The target is a Cro/CI family transcriptional regulator from an unclassified Schmittlotzvirus.

Target sequence: MKRKSTTTIDVMIGNNIRAVRKLRGMSQEKLAEGIGKTFQQVQKYEKATNRVSCSTMLVMCRVLNCEPADIIGHPDGESVDVAESFLTREAELRDRMQRAIKVLQDG

Starting minibinder: SEEEKRERNQKIIDIVKELIDAYENGMDEILIEDNMDNLRYYAIDDPMLKKFLKKIEKAAGDKKKVIKFLKELLKELKKRQ

Predicted starting complex, target first:
């Protein structure tokens, strides 16, 4: 029976949307403006009372500046704290950029 | 434009209505937190809204005061609509 697994994934996706949005310091209203929806619709996505279409998901990832996997996860991967993975990746990218800038300034 | 200002103001009205409902009917902390953030988003460019937000944040923990200030804010938003 696949229906319960799909429902659990919808809840995970909603939680991940909220987690990434919060990590970006973004209100639901700001996200809604960026994806052409209302803040009430964003609330429904985050609560998993409405499913997010693939096309909306892609626009959402663009607005949030994240990868689809940060929201959807991986089909065969372990359950992972998406917020922690996102923070680690962002910190690593920021560190790489800062090191590159320092090299250019010192050289 | 005047129409863009009216639409923006209506969005703020809707957020305040959602907050009043959340405080009166269940005190859903996540809903309150997220809608306070939605309100702060608009307060950046809205001196009247900033003023009310200061009062509301200072009254945090006093549900009756928060509801009172939210209802006063709603009245002022409707007046300027």
């Amino acid at each position: 029976m696949k229906r319960k697994s799909t429902t659990t994934i919808d809840v995970m996706i909603g939680n991940n949307i909220r987690a990434v949005r919060k990590l970006r310091g973004m209100s639901q209203e700001k996200l809604a403006e960026g994806i052409g929806k209302t803040f009430q619709q964003v609330q429904k996505y985050e609560k998993a009372t409405n499913r997010v279409s693939c096309s909306t998901m892609l626009v959402m990832c663009r607005v949030l500046n994240c990868e689809p996997a940060d929201i959807i996860g991986h089909p065969d991967g372990e359950s992972v704290d998406v917020a922690e993975s996102f923070l680690t990746r962002e910190a690593e990218l920021r560190d790489r950029m800062q090191r590159a800038i320092k090299v250019l300034q010192d050289g | 434009s005047e129409e863009e200002k009216r639409e923006r103001n209506q969005k703020i009205i809707d957020i305040v209505k959602e907050l009043i409902d959340a405080y009166e009917n269940g005190m859903d902390e996540i809903l309150i937190e997220d809608n306070m953030d939605n309100l702060r988003y608009y307060a950046i460019d809205d001196p009247m809204l900033k003023k009310f937000l200061k009062k509301i944040e200072k009254a945090a923990g006093d549900k009756k005061k928060v509801i009172k200030f939210l209802k006063e804010l709603l009245k002022e938003l409707k007046k300027r609509q």

Every structure and binding outcome here comes from prediction, and nothing has been measured.

## Mutant 1: E18Q + E29L + F69Y

Against the starting design, E18Q + E29L + F69Y likely wins on predicted binding. On binder helix 1, E18 only grazes target Q43, whereas Q18 hydrogen bonds to it, and binder D14 gains a hydrogen bond to target Q40. An amide can both donate and accept hydrogen bonds, which suits a glutamine partner.

Binder positions 29 (helix 2) and 69 (helix 4) make no lasting target contact before or after. That makes E18Q the most plausible contributor, although it is not tested alone. This mutant becomes the reference, the design on which further changes are made.

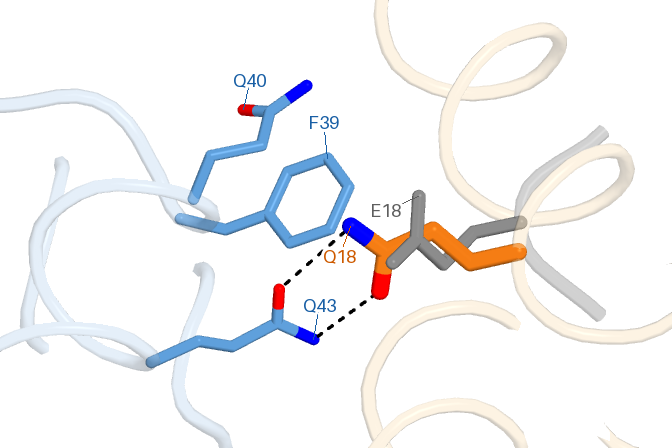
E18Q beside target F39, Q40 and Q43, with the old side chain in gray, the new one in orange and target residues in blue. Here and below, any dashes link polar atoms that lie close in one sampled model; some don't hold up in repeat predictions, and the text doesn't count them.

## Mutant 2: Q18S + E33D + N35L

Introduced into the reference, Q18S + E33D + N35L is predicted to impair binding severely. Binder Q18 and N35 both give up hydrogen bonds to target Q43: the short S18 just brushes target F39, and L35 rests against that ring. Binder D33 keeps the salt bridges to target R18 and K22.

Elsewhere, binder K11 loses its salt bridge to target E29, and binder D14 its bond to target Q40. The new hydrophobic contact apparently cannot make up for these polar losses, and the reference stays.

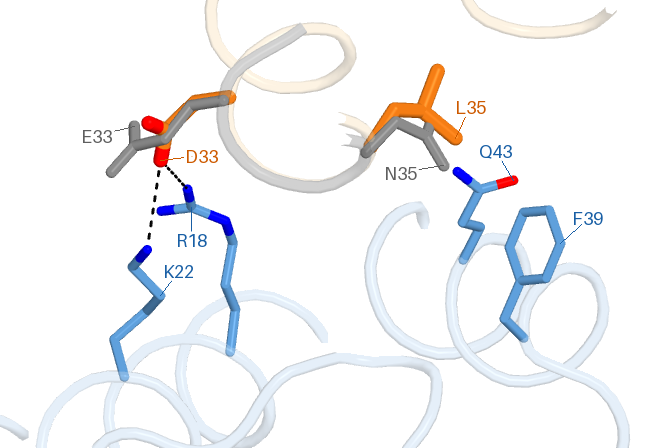
E33D and N35L with target R18, K22, F39 and Q43.

## Mutant 3: D14F + Q18M + L31Y

For D14F + Q18M + L31Y, predicted binding is far lower than for the reference. Binder F14 lies against target F39 and Q40, and M18 against F39, but the hydrogen bonds to target Q40 and Q43 are gone. On helix 2, Y31 skims target Q43 and K47 much as leucine does. Target F39 may look like an invitation to add hydrophobic bulk, but the glutamines beside it seem to need polar partners.

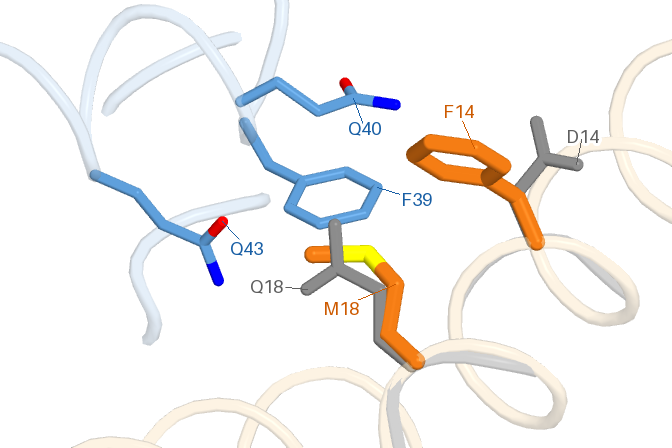
D14F and Q18M near target F39, Q40 and Q43, with the old binder overlaid on the new pose.

## Mutant 4: L31A + E33A + Y41L

L31A + E33A + Y41L yields a binder expected to grip far less firmly than the reference. No reliable bound arrangement emerges, so any explanation rests on the old contacts. Binder L31 is marginal, but binder E33 pairs with target R18 and K22, which alanine cannot do. Binder Y41 lies across target E29, K30 and E33 and hydrogen bonds to the last, and leucine has neither its ring nor its hydroxyl.

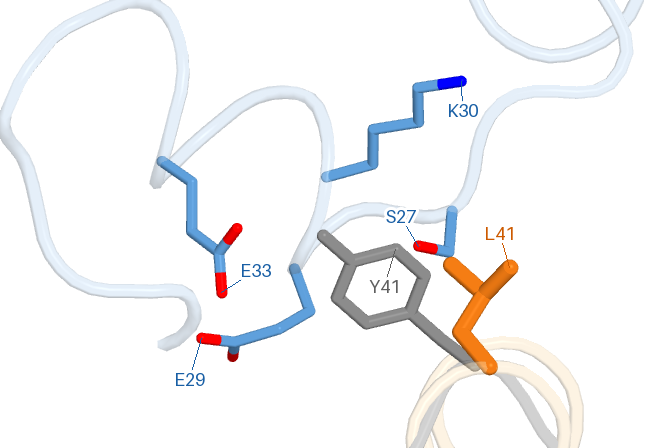
Y41L overlaid on the reference pose, with target S27, E29, K30 and E33.

## Mutant 5: I30A + Y42E

Against the reference, I30A + Y42E likely loses on predicted binding. On helix 2, I30 leans on target R18, which A30 hardly reaches. Binder Y42 touches and hydrogen bonds to target E29, whereas E42 puts a negative charge near target E29 and E33. Repulsion and lost packing could both contribute. New contacts from binder K11 to target E29 and from binder E33 to target K22 do not rescue the mutant.

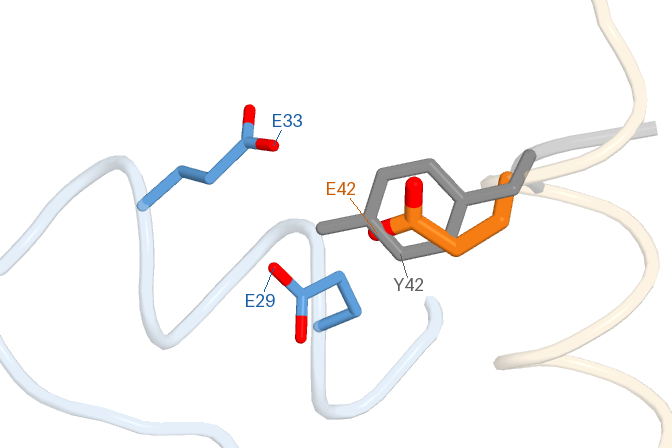
Y42E beside target E29 and E33.

## Mutant 6: I15G + L31V + N38L

In this binder, I15G + L31V + N38L sharply impairs modelled binding, leaving no trustworthy placement on the target. In the reference, N38 on helix 2 hydrogen bonds to the backbone of target Q28 and E29 and to the Q28 side chain. A leucine side chain can make none of these bonds. Glycine at binder position 15 removes a side chain that touches target F39 and may also loosen helix 1, while L31V alters only a glancing contact.

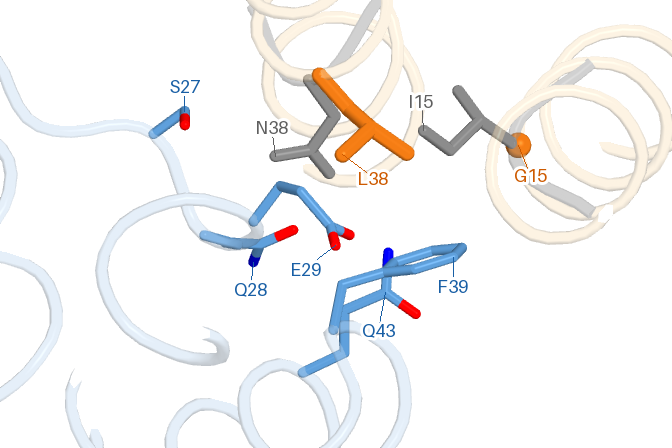
N38L and I15G placed on the reference pose, with target S27, Q28, E29, F39 and Q43.

## Mutant 7: I30S + E33Y + N38D

For I30S + E33Y + N38D, computed binding is much lower, and the complex is too uncertain to read new contacts from. Binder S30 offers target R18 less packing surface, and Y33 has no charge to pair with target R18 and K22. Binder D38 keeps asparagine's shape but loses its donor group, and it would bring an acid close to target E29. Any of the three could be responsible.

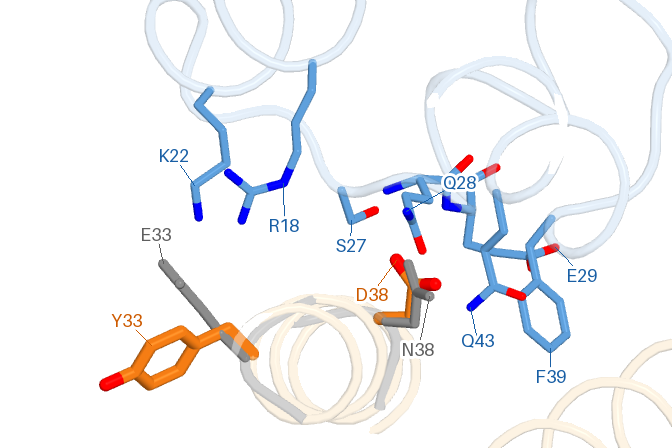
N38D and E33Y on the reference pose, with target R18, K22, S27, Q28, E29, F39 and Q43.

## Mutant 8: D34L + N35I + Y41R

D34L + N35I + Y41R gives a binder predicted to hold the target far more weakly, with no convincing docked position. Binder D34 normally forms salt bridges with target R18 and R21 and a hydrogen bond with target Q28, so leucine would put a nonpolar group in a very polar site. Binder I35 cannot keep the bond to target Q43. Arginine at 41 might suit the nearby target acids, but its own effect cannot be separated here.

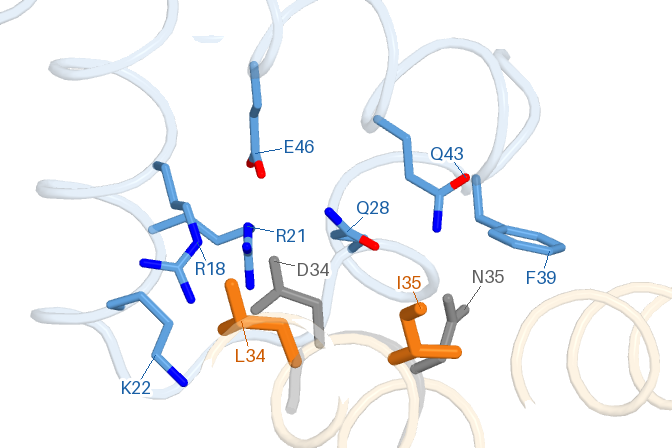
D34L and N35I on the reference pose, with target R18, R21, K22, Q28, F39, Q43 and E46.

## Mutant 9: D14Q + I30V + D34L

Compared with the reference, D14Q + I30V + D34L likely loses by a wide margin, and the prediction settles on no clear binding mode. Binder Q14 could in principle still hydrogen bond to target Q40, and V30 only trims the side chain next to target R18. Suspicion therefore falls mostly on D34L, which again removes the charge facing target R18 and R21, though it is not isolated.

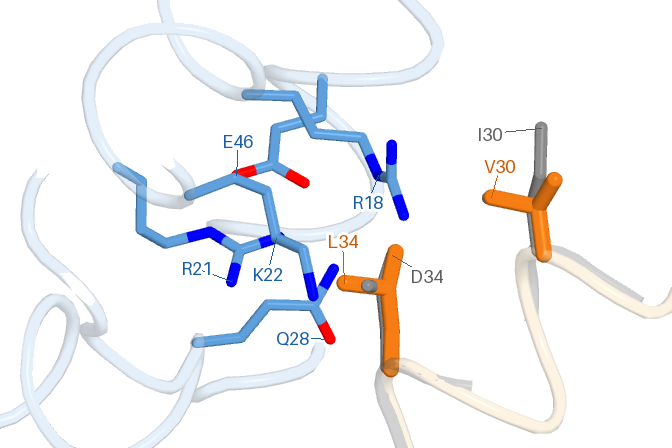
D34L and I30V overlaid on the reference pose, with target R18, R21, K22, Q28 and E46.

## Mutant 10: I30F + D37V + Y41L

Introducing I30F + D37V + Y41L is expected to damage binding badly, and no dependable complex results. Binder D37, on helix 2, forms a salt bridge with target K22 that valine cannot replace, and valine is also a poor helix former. Binder L41 again lacks the hydroxyl for target E33, while F30 may be too bulky beside target R18.

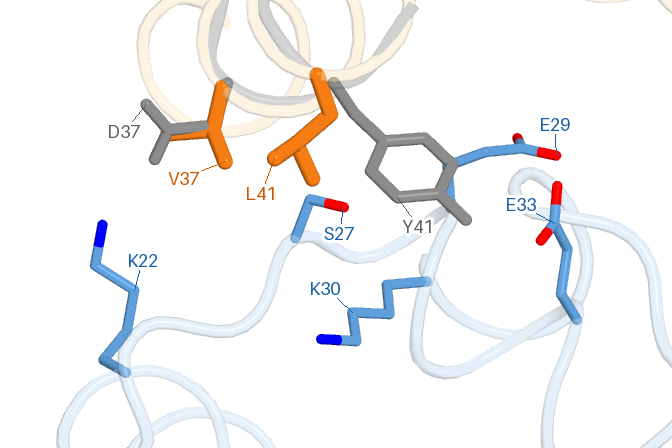
Y41L and D37V placed on the reference pose, with target K22, S27, E29, K30 and E33.

## Mutant 11: N35L + D37S

For N35L + D37S, predicted binding drops steeply, and the binder's position becomes uncertain. Leucine cannot reproduce the hydrogen bond from binder N35 to target Q43, and serine lacks the charge that binder D37 presents to target K22. Most interface side chains are unchanged, which suggests that at least one of these two helix 2 positions is quite sensitive.

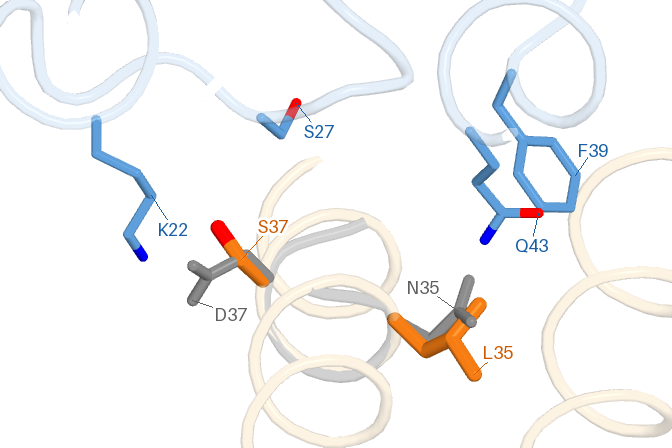
D37S and N35L on the reference pose, with target K22, S27, F39 and Q43.

## Mutant 12: D34E + Y41F

D34E + Y41F yields a binder with a much weaker modelled grip and no well-defined bound position. Both changes look conservative. Binder E34 keeps its charge, but the extra methylene may misplace it among target R18, R21 and Q28, or push it toward the nearby acid, target E46. Binder F41 keeps the ring but cannot hydrogen bond to target E33. Exact reach at 34, the hydroxyl at 41, or both appear to matter.

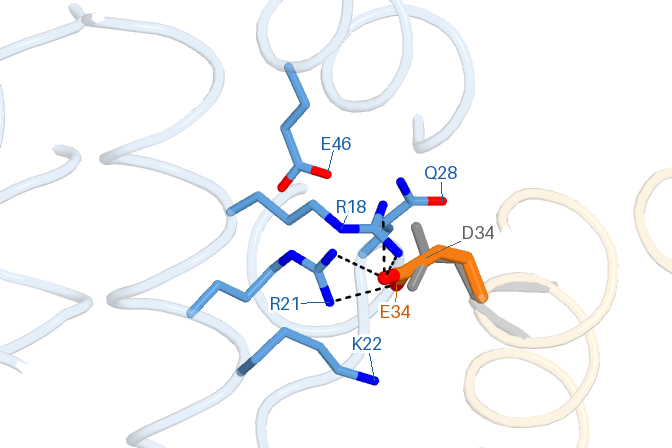
D34E among target R18, R21, K22, Q28 and E46.

## Mutant 13: Q18N + E33L + D34G

Set against the reference, Q18N + E33L + D34G likely loses heavily on predicted binding, with no credible docking. Binder E33 and D34 together engage target R18, R21 and K22, so removing both acids probably leaves that basic patch poorly matched. Glycine may also destabilize helix 2, and the shorter binder N18 may not reach target Q43.

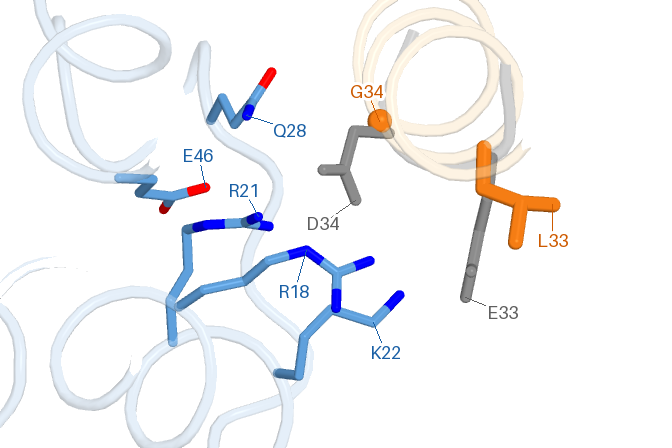
D34G and E33L overlaid on the reference pose, with target R18, R21, K22, Q28 and E46.

## Mutant 14: N38H + Y42A

Built into the reference, N38H + Y42A greatly impairs computed binding and leaves the bound geometry unresolved. Histidine can form hydrogen bonds, but its ring probably cannot mimic binder N38 against the backbone of target Q28 and E29, which has little freedom to adjust. Binder A42 also gives up the tyrosine's packing and hydrogen bond with target E29. Mutant 1 remains the reference.

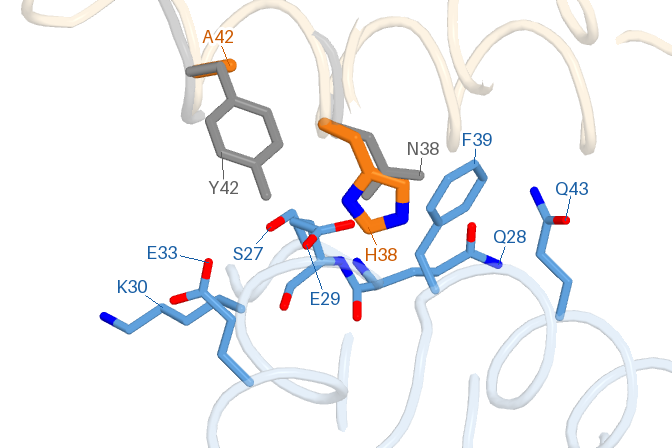
N38H and Y42A on the reference pose, with target S27, Q28, E29, K30, E33, F39 and Q43.

## Mutant 15: R8K + I15S

For R8K + I15S, predicted binding is higher. Both changes are on helix 1, where position 8 makes no persistent target contact either way, and S15 sits against target F39 just as I15 does. Binder E33 gains packing against target K22, while binder N35 loses its hydrogen bond to target Q43 and binder N38 loses its bond to the target Q28 side chain, keeping those to the backbone.

These contacts do not readily explain the gain, but they suggest that position 15 needs no large hydrophobe. Both changes carry forward into the new reference.

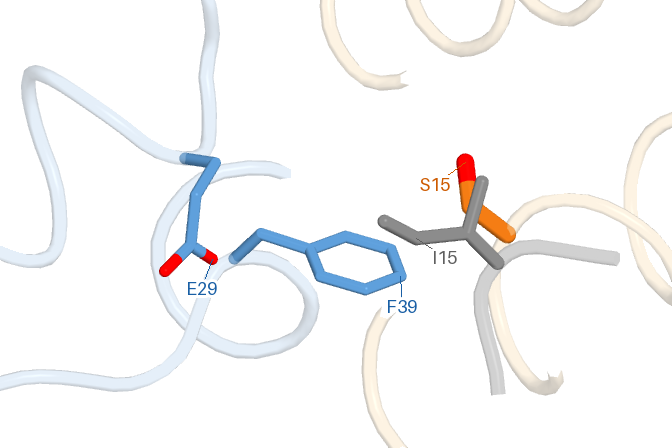
I15S beside target E29 and F39.

## Mutant 16: I30W + D34T + N38Y

I30W + D34T + N38Y produces a binder expected to hold on far less firmly than the new reference, and it cannot be placed with confidence. Binder T34 has no charge for target R18 and R21. Binder Y38 puts a large ring where a compact amide meets the target backbone, and W30 adds bulk beside target R18. Crowding and lost salt bridges are both plausible causes.

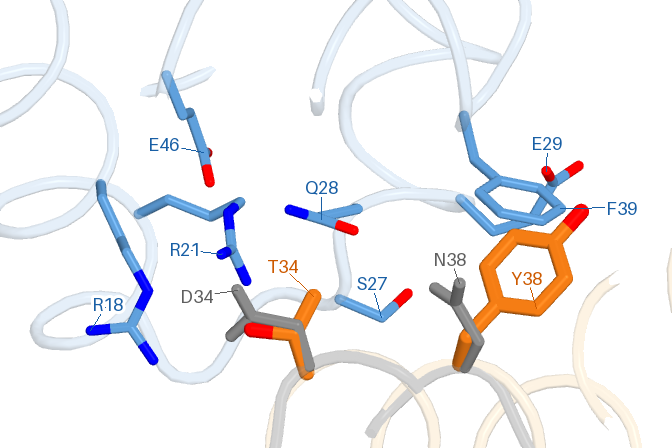
D34T and N38Y on the reference pose, with target R18, R21, S27, Q28, E29, F39 and E46.

## Mutant 17: N38H + Y41L

Against the reference, N38H + Y41L likely loses a great deal of predicted binding, and no reliable complex appears. The pair would disturb both the bonds to the backbone of target Q28 and E29 and the aromatic cover over target E29, K30 and E33. Each change has appeared in other poor mutants, but never alone, so their shares of the loss stay unknown.

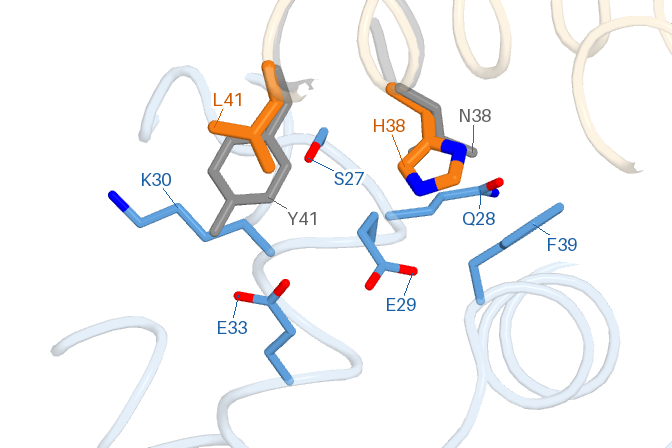
N38H and Y41L placed on the reference pose, with target S27, Q28, E29, K30, E33 and F39.

## Mutant 18: D14N + N38L

Added to this binder, D14N + N38L is predicted to weaken binding drastically, with no clear fit to the target. Binder N14 is about the size of aspartate and could still bond to target Q40. Binder L38 has no polar group for the backbone of target Q28 and E29. That makes N38L the likelier cause, although the lost charge at 14 cannot be ruled out.

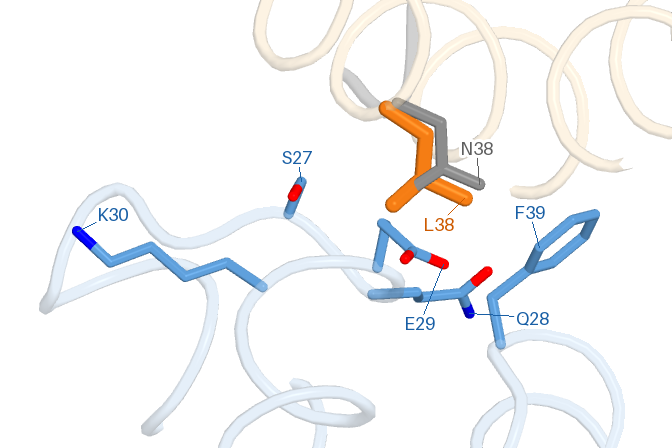
N38L overlaid on the reference pose, with target S27, Q28, E29, K30 and F39.

## Mutant 19: K11R + Y42W

For K11R + Y42W, modelled binding is higher. On helix 1, R11 keeps lysine's salt bridge to target E29 and adds packing against target E29 and F39. On helix 2, W42 keeps tyrosine's hydrogen bond and packing with target E29 and also reaches F39, which binder D14 no longer leans on.

Both changes preserve a polar interaction while offering a broader flat surface, which may explain the gain, though neither can be credited alone. Both are kept.

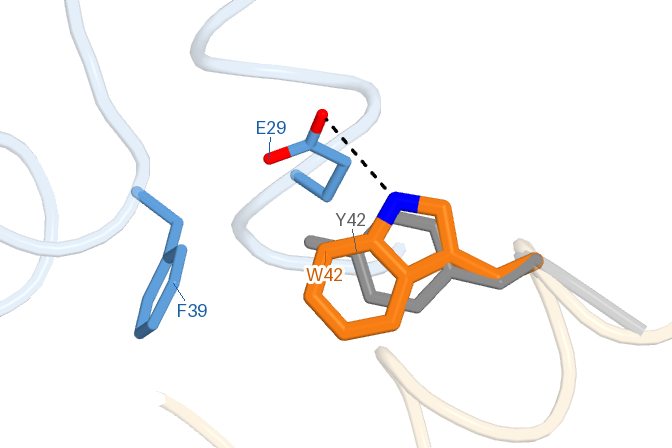
Y42W beside target E29 and F39.

## What this target wants

Mutant 19 is the best design overall, with a confidently modelled interface and far better predicted binding than the start. It carries R8K + K11R + I15S + E18Q + E29L + Y42W + F69Y.

Final sequence: SEEEKREKNQRIIDSVKQLIDAYENGMDLILIEDNMDNLRYWAIDDPMLKKFLKKIEKAAGDKKKVIKYLKELLKELKKRQ

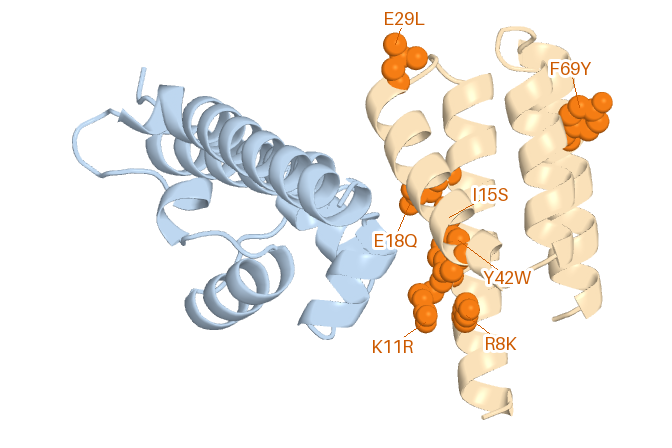
The whole final complex, with the target in pale blue, the binder in pale orange and side chains that differ from the start as orange spheres.

Since the changes always come in groups, preferences at single positions are inferences. On binder helix 2, the predictions favor the acids E33, D34 and D37 facing target R18, R21 and K22, with I30 resting on R18. They favor asparagine at binder 38 for the backbone of target Q28 and E29. At binder 41 and 42 they favor aromatics that can donate a hydrogen bond: tyrosine for target E33, and tryptophan for target E29 with reach to F39.

On helix 1, the predictions favor arginine at 11 against target E29 and F39, and polar D14 and Q18 for target Q40 and Q43. Serine is enough at binder 15, and binder positions 8, 29 and 69 show no direct role.

The predictions argue against trading hydrogen bonds for hydrophobes at binder 14, 18 or 35, neutralizing the acids at 33, 34 and 37, putting an acid at 42, or replacing N38. Even the mild-looking D34E + Y41F is best avoided.